Mutating a minibinder against Ramlibacter lipid A deacylase

Target, lipid A deacylase from Ramlibacter: MKRRNELLRCVCLAAVVTGGLASPARAQGWQPSSFFVQGGVGEDRVQAAAVGVQWPWAWRANALGGELSVQTELFVALWRARAAAGGRENFQQLGLVPVLRYRFGDGRSPWFLEGGIGVSVTNKRFDTRDKTFSTNWNFSDNLAFGRSFGEQARHEVSLRLQHTSNGGLKKPNPGLNLVMLRYAAAF

Starting binder: MSRSERRVRRLIKIIRAIRIWLKLFIRNWLGDDDATPDDRKLMFRLMRLVDEIADALIERVERRRRRRR

Computed backbone of the complex, before any changes:
């Protein structure tokens, strides 16, 4: 009974977050502008790969010697980790991340930094040989450094650090760090 | 309100937003269960540094606005 009530609360929290992030979409206004693929490794020999799409916000500002902009990312990822019983186990992740970009040289440089804090869910709690999470919902904290290239800066590569944790809202909360390489391109 | 005043207000809002964002980022990364007392000390030190830099940037922006009057 208590475990069922906790599961119901977790499902309700996930539904509220998902519902809020899936606010009524205007079909013509929700077309993504770009896609990405990425892959990397993390703590405890975790391997990860992801694909996603991005939507730029209209907001832009010049500040601090560069150009600031924001985009929202939606991604799906696969994680492979060492299972407690031996061998490897797969986890599936869905994430939604608003990302702030700072492009050097008042926006004219091919180089940029990014930082993002978003939300994610996995199909099941990450419970492996090395780590036990208490939630299947977590923040997705991201930091990146990258470069654009090609005509109209349509192509990008970036090195990314990703931290997944519930921010201490529920324990255990060991956190998981990944280092990833991304290629992105405009449609 | 003048164009100059709108630009200053917007810049200050941006600095404040980035400050809040960076502090949350730092807390999420260094505040896990496995955080040692040294990790938590670093977390608080970094958060304080973010506040100090943001305050300094805001003051510099405010000082420039006053000098242009």
């Amino acid at each position: 009974m208590k475990r069922r009530n906790e599961l119901l609360r977790c499902v309700c929290l996930a539904a509220v977050v998902t519902g809020g992030l899936a606010s009524p979409a205007r079909a013509q206004g929700w077309q993504p502008s770009s896609f990405f693929v990425q892959g990397g490794v993390g703590e405890d020999r975790v391997q990860a790969a992801a694909v996603g799409v991005q939507w730029p916000w209209a907001w832009r500002a010049n500040a601090l010697g560069g150009e600031l902009s924001v985009q929202t990312e939606l991604f799906v990822a696969l994680w492979r980790a060492r299972a407690a019983a031996g061998g490897r186990e797969n986890f599936q992740q869905l994430g939604l991340v608003p990302v702030l970009r700072y492009r050097f040289g008042d926006g004219r440089s091919p180089w940029f930094l990014e930082g993002g804090i978003g939300v994610s869910v996995t199909n099941k709690r990450f419970d492996t040989r090395d780590k036990t999470f208490s939630t299947n919902w977590n923040f997705s904290d991201n930091l990146a450094f990258g470069r654009s290239f090609g005509e109209q800066a349509r192509h990008e590569v970036s090195l990314r650090l990703q931290h997944t944790s519930n921010g201490g809202l529920k324990k255990p909360n060991p956190g998981l760090n990944l280092v990833m390489l991304r290629y992105a391109a405009a449609f | 309100m003048s164009r100059s005043e709108r630009r200053v207000r917007r810049l200050i809002k941006i600095i404040r937003a980035i400050r809040i964002w960076l502090k949350l980022f730092i807390r999420n990364w260094l505040g896990d269960d496995d955080a040692t007392p040294d990790d938590r000390k670093l977390m608080f030190r970094l958060m304080r540094l973010v506040d100090e830099i943001a305050d300094a940037l805001i003051e510099r922006v405010e000082r420039r606005r006053r000098r242009r009057r």

All structures and outcomes here were computed, and none was confirmed by experiment.

1. The first mutant carried W21->F/N28->R, with the starting binder as parent. W21 had rested on target G115, G116 and I117, while N28 hydrogen-bonded to target D141. With both mutations in place, predicted binding was far stronger than for the parent. F21 kept the old contacts and added target L143; R28 formed a salt bridge with D141 and lay against target F139 and H163. Charge pairing and a better ring fit were both plausible contributors. This mutant became the parent.

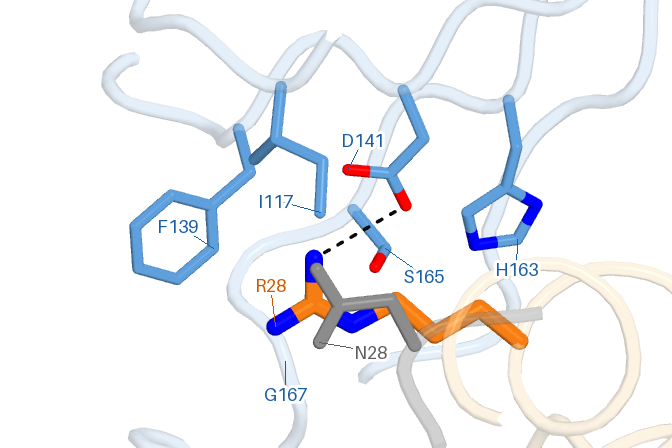
N28->R, with the old side chain gray, the new one orange, and target residues including F139, D141 and H163 blue. Throughout, dashed lines are the polar contacts of just the one model drawn; only those that persist from model to model count as bonds in the text.

2. L22->H replaced a leucine that only grazed target L143. For this binder, the mutation was predicted to hinder binding severely. H22 made no steady contact, and binder F21 lost target G115 and G116. A more polar neighbor may have unsettled that packing. The parent was kept.

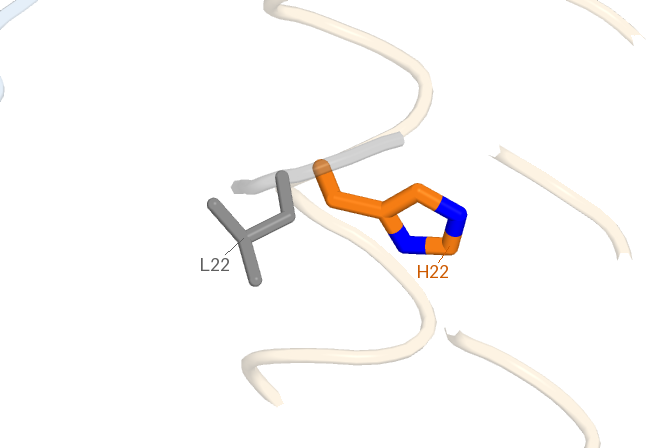
L22->H, with the old binder laid onto the new pose.

3. L24->T changed a residue lying against target I117. The mutant performed better than the parent in the prediction. T24 still touched I117 and nothing shifted elsewhere, so the contacts did not explain the gain. T24 was carried forward.

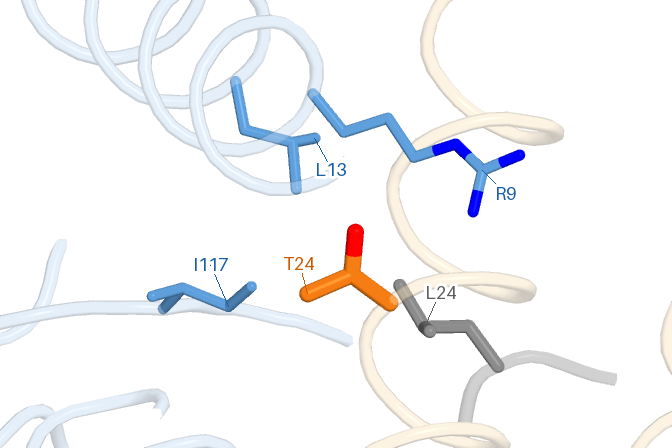
L24->T beside target I117.

4. D33->L replaced a loop aspartate that formed a salt bridge with target K171 and hydrogen-bonded to the backbone of target N173. With leucine installed, the design was expected to be a much inferior binder. L33 leaned on target G168 and K171 but could form neither polar interaction, which probably accounted for the loss. The parent stayed.

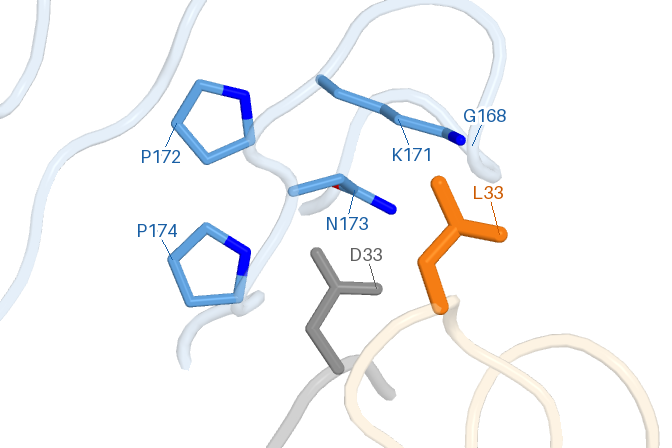
D33->L near target G168, K171 and N173.

5. L11->Q/I18->L altered two positions in the first helix. L11 had covered target A63 and L64, while I18 brushed target L64 and L100. Modelled target engagement was reduced relative to the parent. Q11 only skimmed target N62 and A63, whereas L18 kept the same light contacts. Lost hydrophobic packing at binder position 11 seemed the likelier cause, though it was not isolated. Neither mutation was kept.

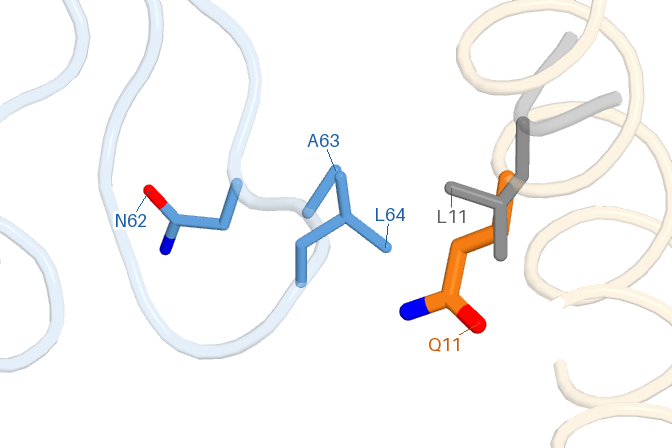
L11->Q beside target N62, A63 and L64.

6. F25->K/D33->K introduced two lysines. F25, in the first helix, had sat on target D141, N142, L143 and L161, and D33 had engaged target K171 and N173. With these mutations, predicted binding was far weaker than for the parent. No reliable binding arrangement emerged. Burying a charge among leucines and placing another near target K171 could each have been costly. The parent was retained.

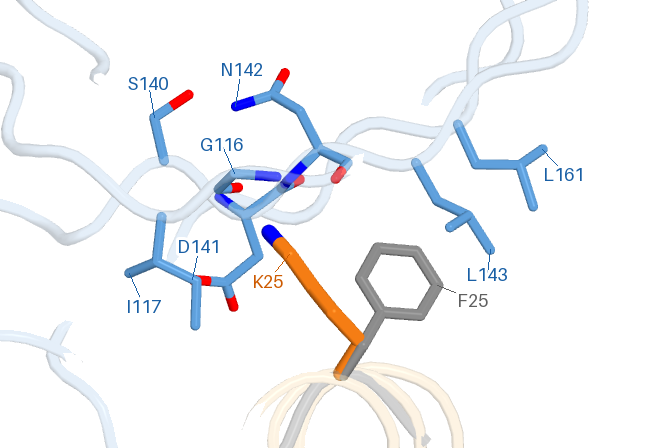
F25->K laid onto the parent's pose, near target D141, N142, L143 and L161.

7. F21->H/W29->F exchanged two aromatic residues in the first helix. F21 had covered target G115, G116, I117 and L143, and W29 had spanned target L161, Q162, H163 and N177. The pair was predicted to hinder binding greatly. The binder could not be placed with confidence, leaving the new contacts unknown. A polar ring on a nonpolar patch, a smaller ring at binder position 29, or both may have been responsible. Both were dropped.

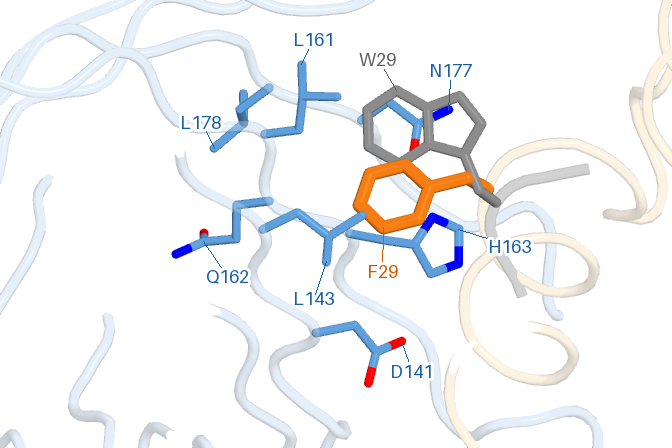
W29->F with target L161, Q162, H163 and N177.

8. R28->Y replaced the arginine that paired with target D141 and touched target F139 and H163. In the computation, this mutant performed far worse than the parent. It had no dependable pose. Tyrosine could not supply the salt bridge, and its rigid ring may have fitted poorly where a flexible chain had lain. R28 stayed.

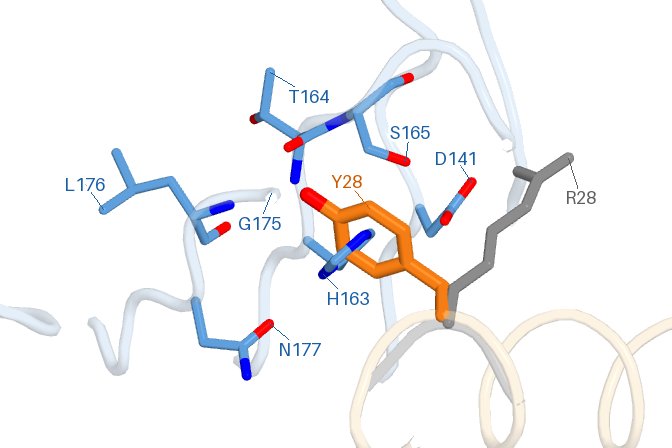
R28->Y laid onto the parent's pose, near target D141, H163 and S165.

9. R28->N restored the starting residue in place of the same arginine, the partner of target D141. With asparagine installed, the design was expected to be an inferior binder to the parent. N28 hydrogen-bonded to D141 and still touched target H163, but lacked the salt bridge and the contact with target F139. This single reversal suggested that arginine had contributed to the gain in mutant 1. The parent was unchanged.

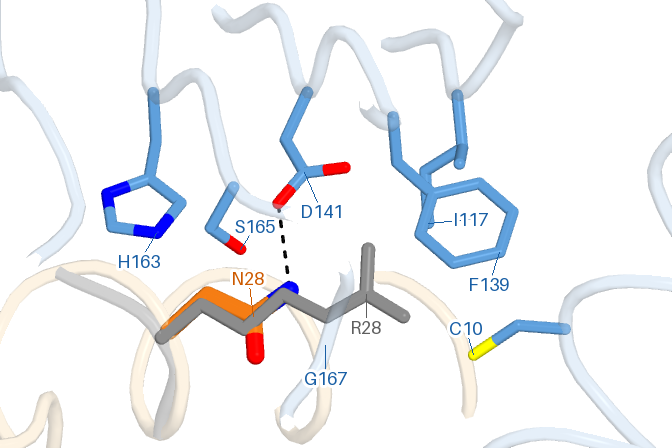
R28->N among target F139, D141 and H163.

10. D32->G/D38->L removed two acidic side chains. D32, in the binder's loop, had touched target P174 and sat close to target E43; D38, in the second helix, had no steady contact. Modelled target engagement was improved relative to the parent. G32 only brushed target N173 and P174, and L38 stayed off the interface. Relief of repulsion from E43 or a more pliable loop could explain the gain, although an indirect effect of L38 could not be excluded. This mutant became the parent.

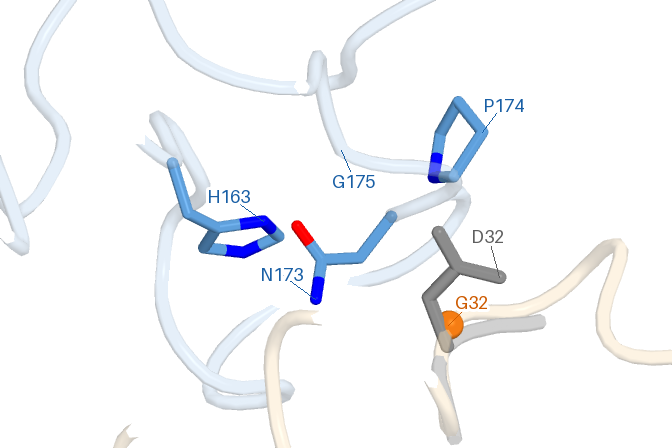
D32->G near target H163, N173 and P174.

11. F25->L replaced the ring resting on target D141, N142, L143 and L161. With leucine in place, predicted binding was far weaker than for the parent. L25 kept D141 and L143 and reached target I117, but lost N142 and L161. Binder F21, R28 and W29 also gave up contacts. The site apparently favored a broad, flat ring over hydrophobicity alone. F25 was kept.

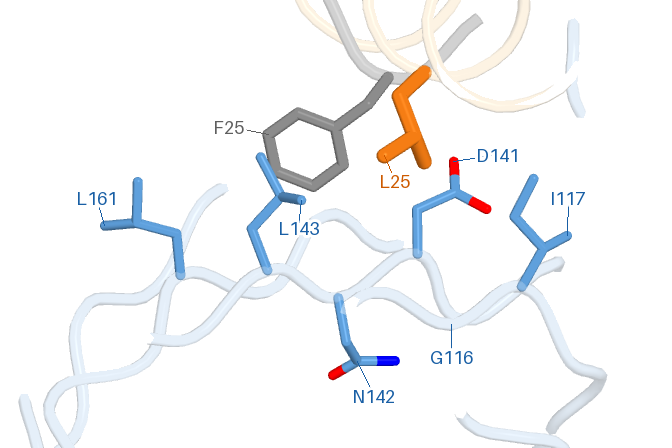
F25->L among target I117, D141, N142, L143 and L161.

12. F21->M/R28->K changed the ring over target G115, G116, I117 and L143, together with the arginine paired with target D141. For this binder, the pair was predicted to hinder binding sharply. No trustworthy pose was obtained. Hydrophobicity and positive charge were both conserved, so ring shape, arginine's wider hydrogen-bonding group, or both probably mattered. The parent stood.

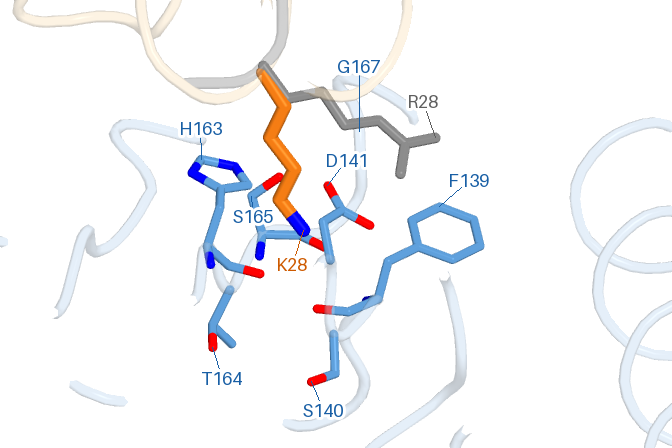
R28->K laid onto the parent's pose, near target F139, D141 and H163.

13. F21->N/T24->L altered two residues that shared target I117, with F21 also covering target G115, G116 and L143. The mutant's computed performance was far worse than the parent's. N21 merely grazed I117, while L24 still lay against it. Undoing mutant 3 likely cost something, but the size of the drop also pointed to small, polar asparagine leaving the glycine patch uncovered. Neither mutation was kept.

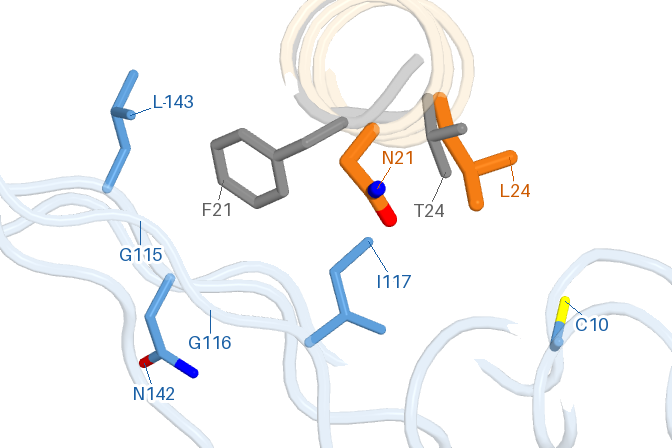
F21->N/T24->L with target G115, G116, I117 and L143.

14. D33->I replaced an aspartate that, in this parent, hydrogen-bonded to target N173 through both side chain and backbone and touched target P174. With isoleucine installed, a much inferior binder was expected. I33 contacted only target K171, and binder D34 lost its salt bridge with target K131. As in mutant 4, a nonpolar side chain seemed unable to anchor the loop to the N173 backbone. D33 stayed.

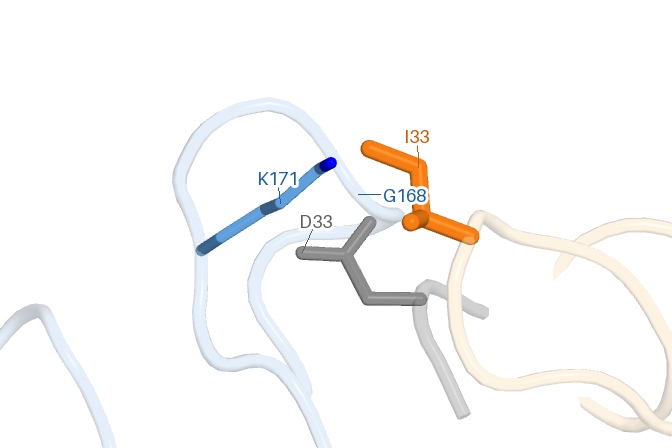
D33->I near target G168 and K171, with the old binder laid onto the new pose.

15. L22->I/W29->F changed the leucine skimming target L143 and the tryptophan spanning target L161, Q162, H163 and N177. Modelled target engagement was greatly reduced relative to the parent. I22 made no steady contact; F29 kept the tryptophan's neighbors and added L143, but lost the backbone hydrogen bond to N177. Farther along the helix, binder L11 and I14 came away from target A63, L64 and L68. The helix may have shifted, through either mutation. Both were dropped.

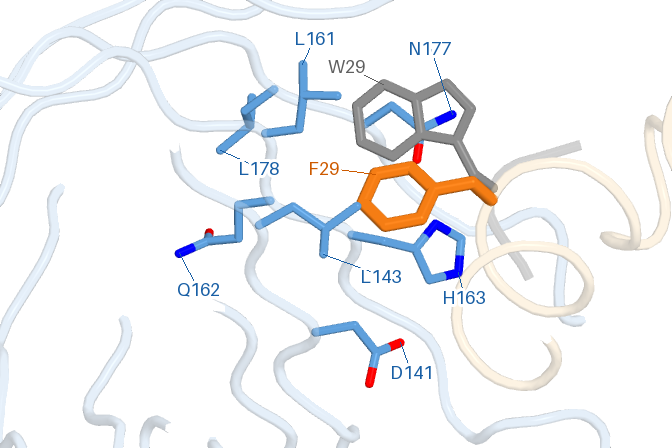
W29->F among target L143, L161, Q162, H163 and N177.

16. L11->Q/F21->H replaced the leucine on target A63 and L64 and the ring on target G115, G116, I117 and L143. With both in place, predicted binding was far weaker than for the parent. The binder's position was too uncertain to assign contacts. Polar side chains probably suited these nonpolar patches poorly, consistent with mutants 5 and 7. The parent was retained.

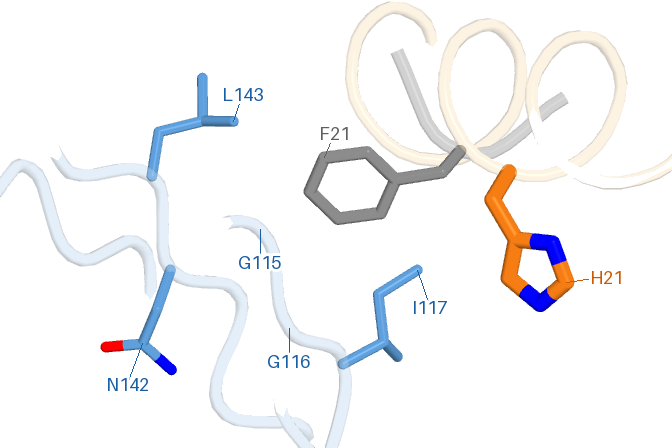
F21->H with target G115, G116, I117 and L143.

The best design overall was mutant 10, carrying W21->F/L24->T/N28->R/D32->G/D38->L. Its interface was modelled with confidence, and it was predicted to bind far better than the starting binder.

Final binder: MSRSERRVRRLIKIIRAIRIFLKTFIRRWLGGDDATPLDRKLMFRLMRLVDEIADALIERVERRRRRRR

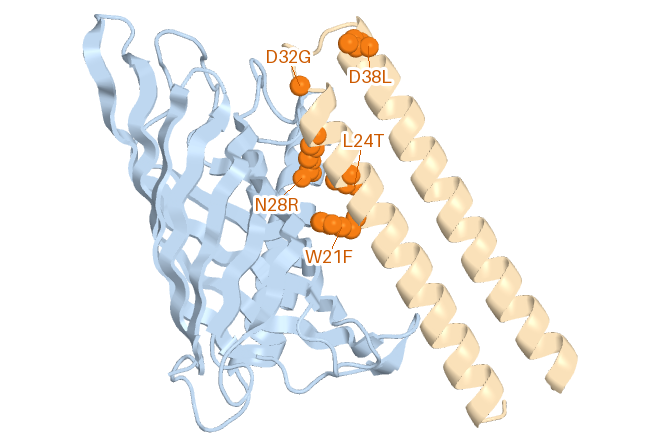
The final complex, with the target pale blue, the binder pale orange, and side chains that differ from the start as orange spheres.

The predictions favored a helix presenting a largely hydrophobic face to the target's strands. Binder L11, I14 and I15 supplied aliphatic packing around target A63, L64 and L68. Aromatic rings carried the center: binder F21 over target G115 to I117, where glycines leave room for a flat ring, binder F25 against target D141 to L143 and L161, and binder W29 across target L161 to H163 and N177. Of those rings, only F25 was tested alone. Arginine was preferred at binder position 28, opposite target D141, and threonine over leucine at position 24.

In the binder's loop, the predictions favored D33, hydrogen-bonded to the target N173 backbone, with D34 pairing with target K131; G32 was favored in combination with L38 in the second helix. They argued against polar residues at binder positions 11, 21 and 22, smaller or nonaromatic replacements for the final design's central rings, loss of the arginine, and hydrophobic or positive side chains at position 33.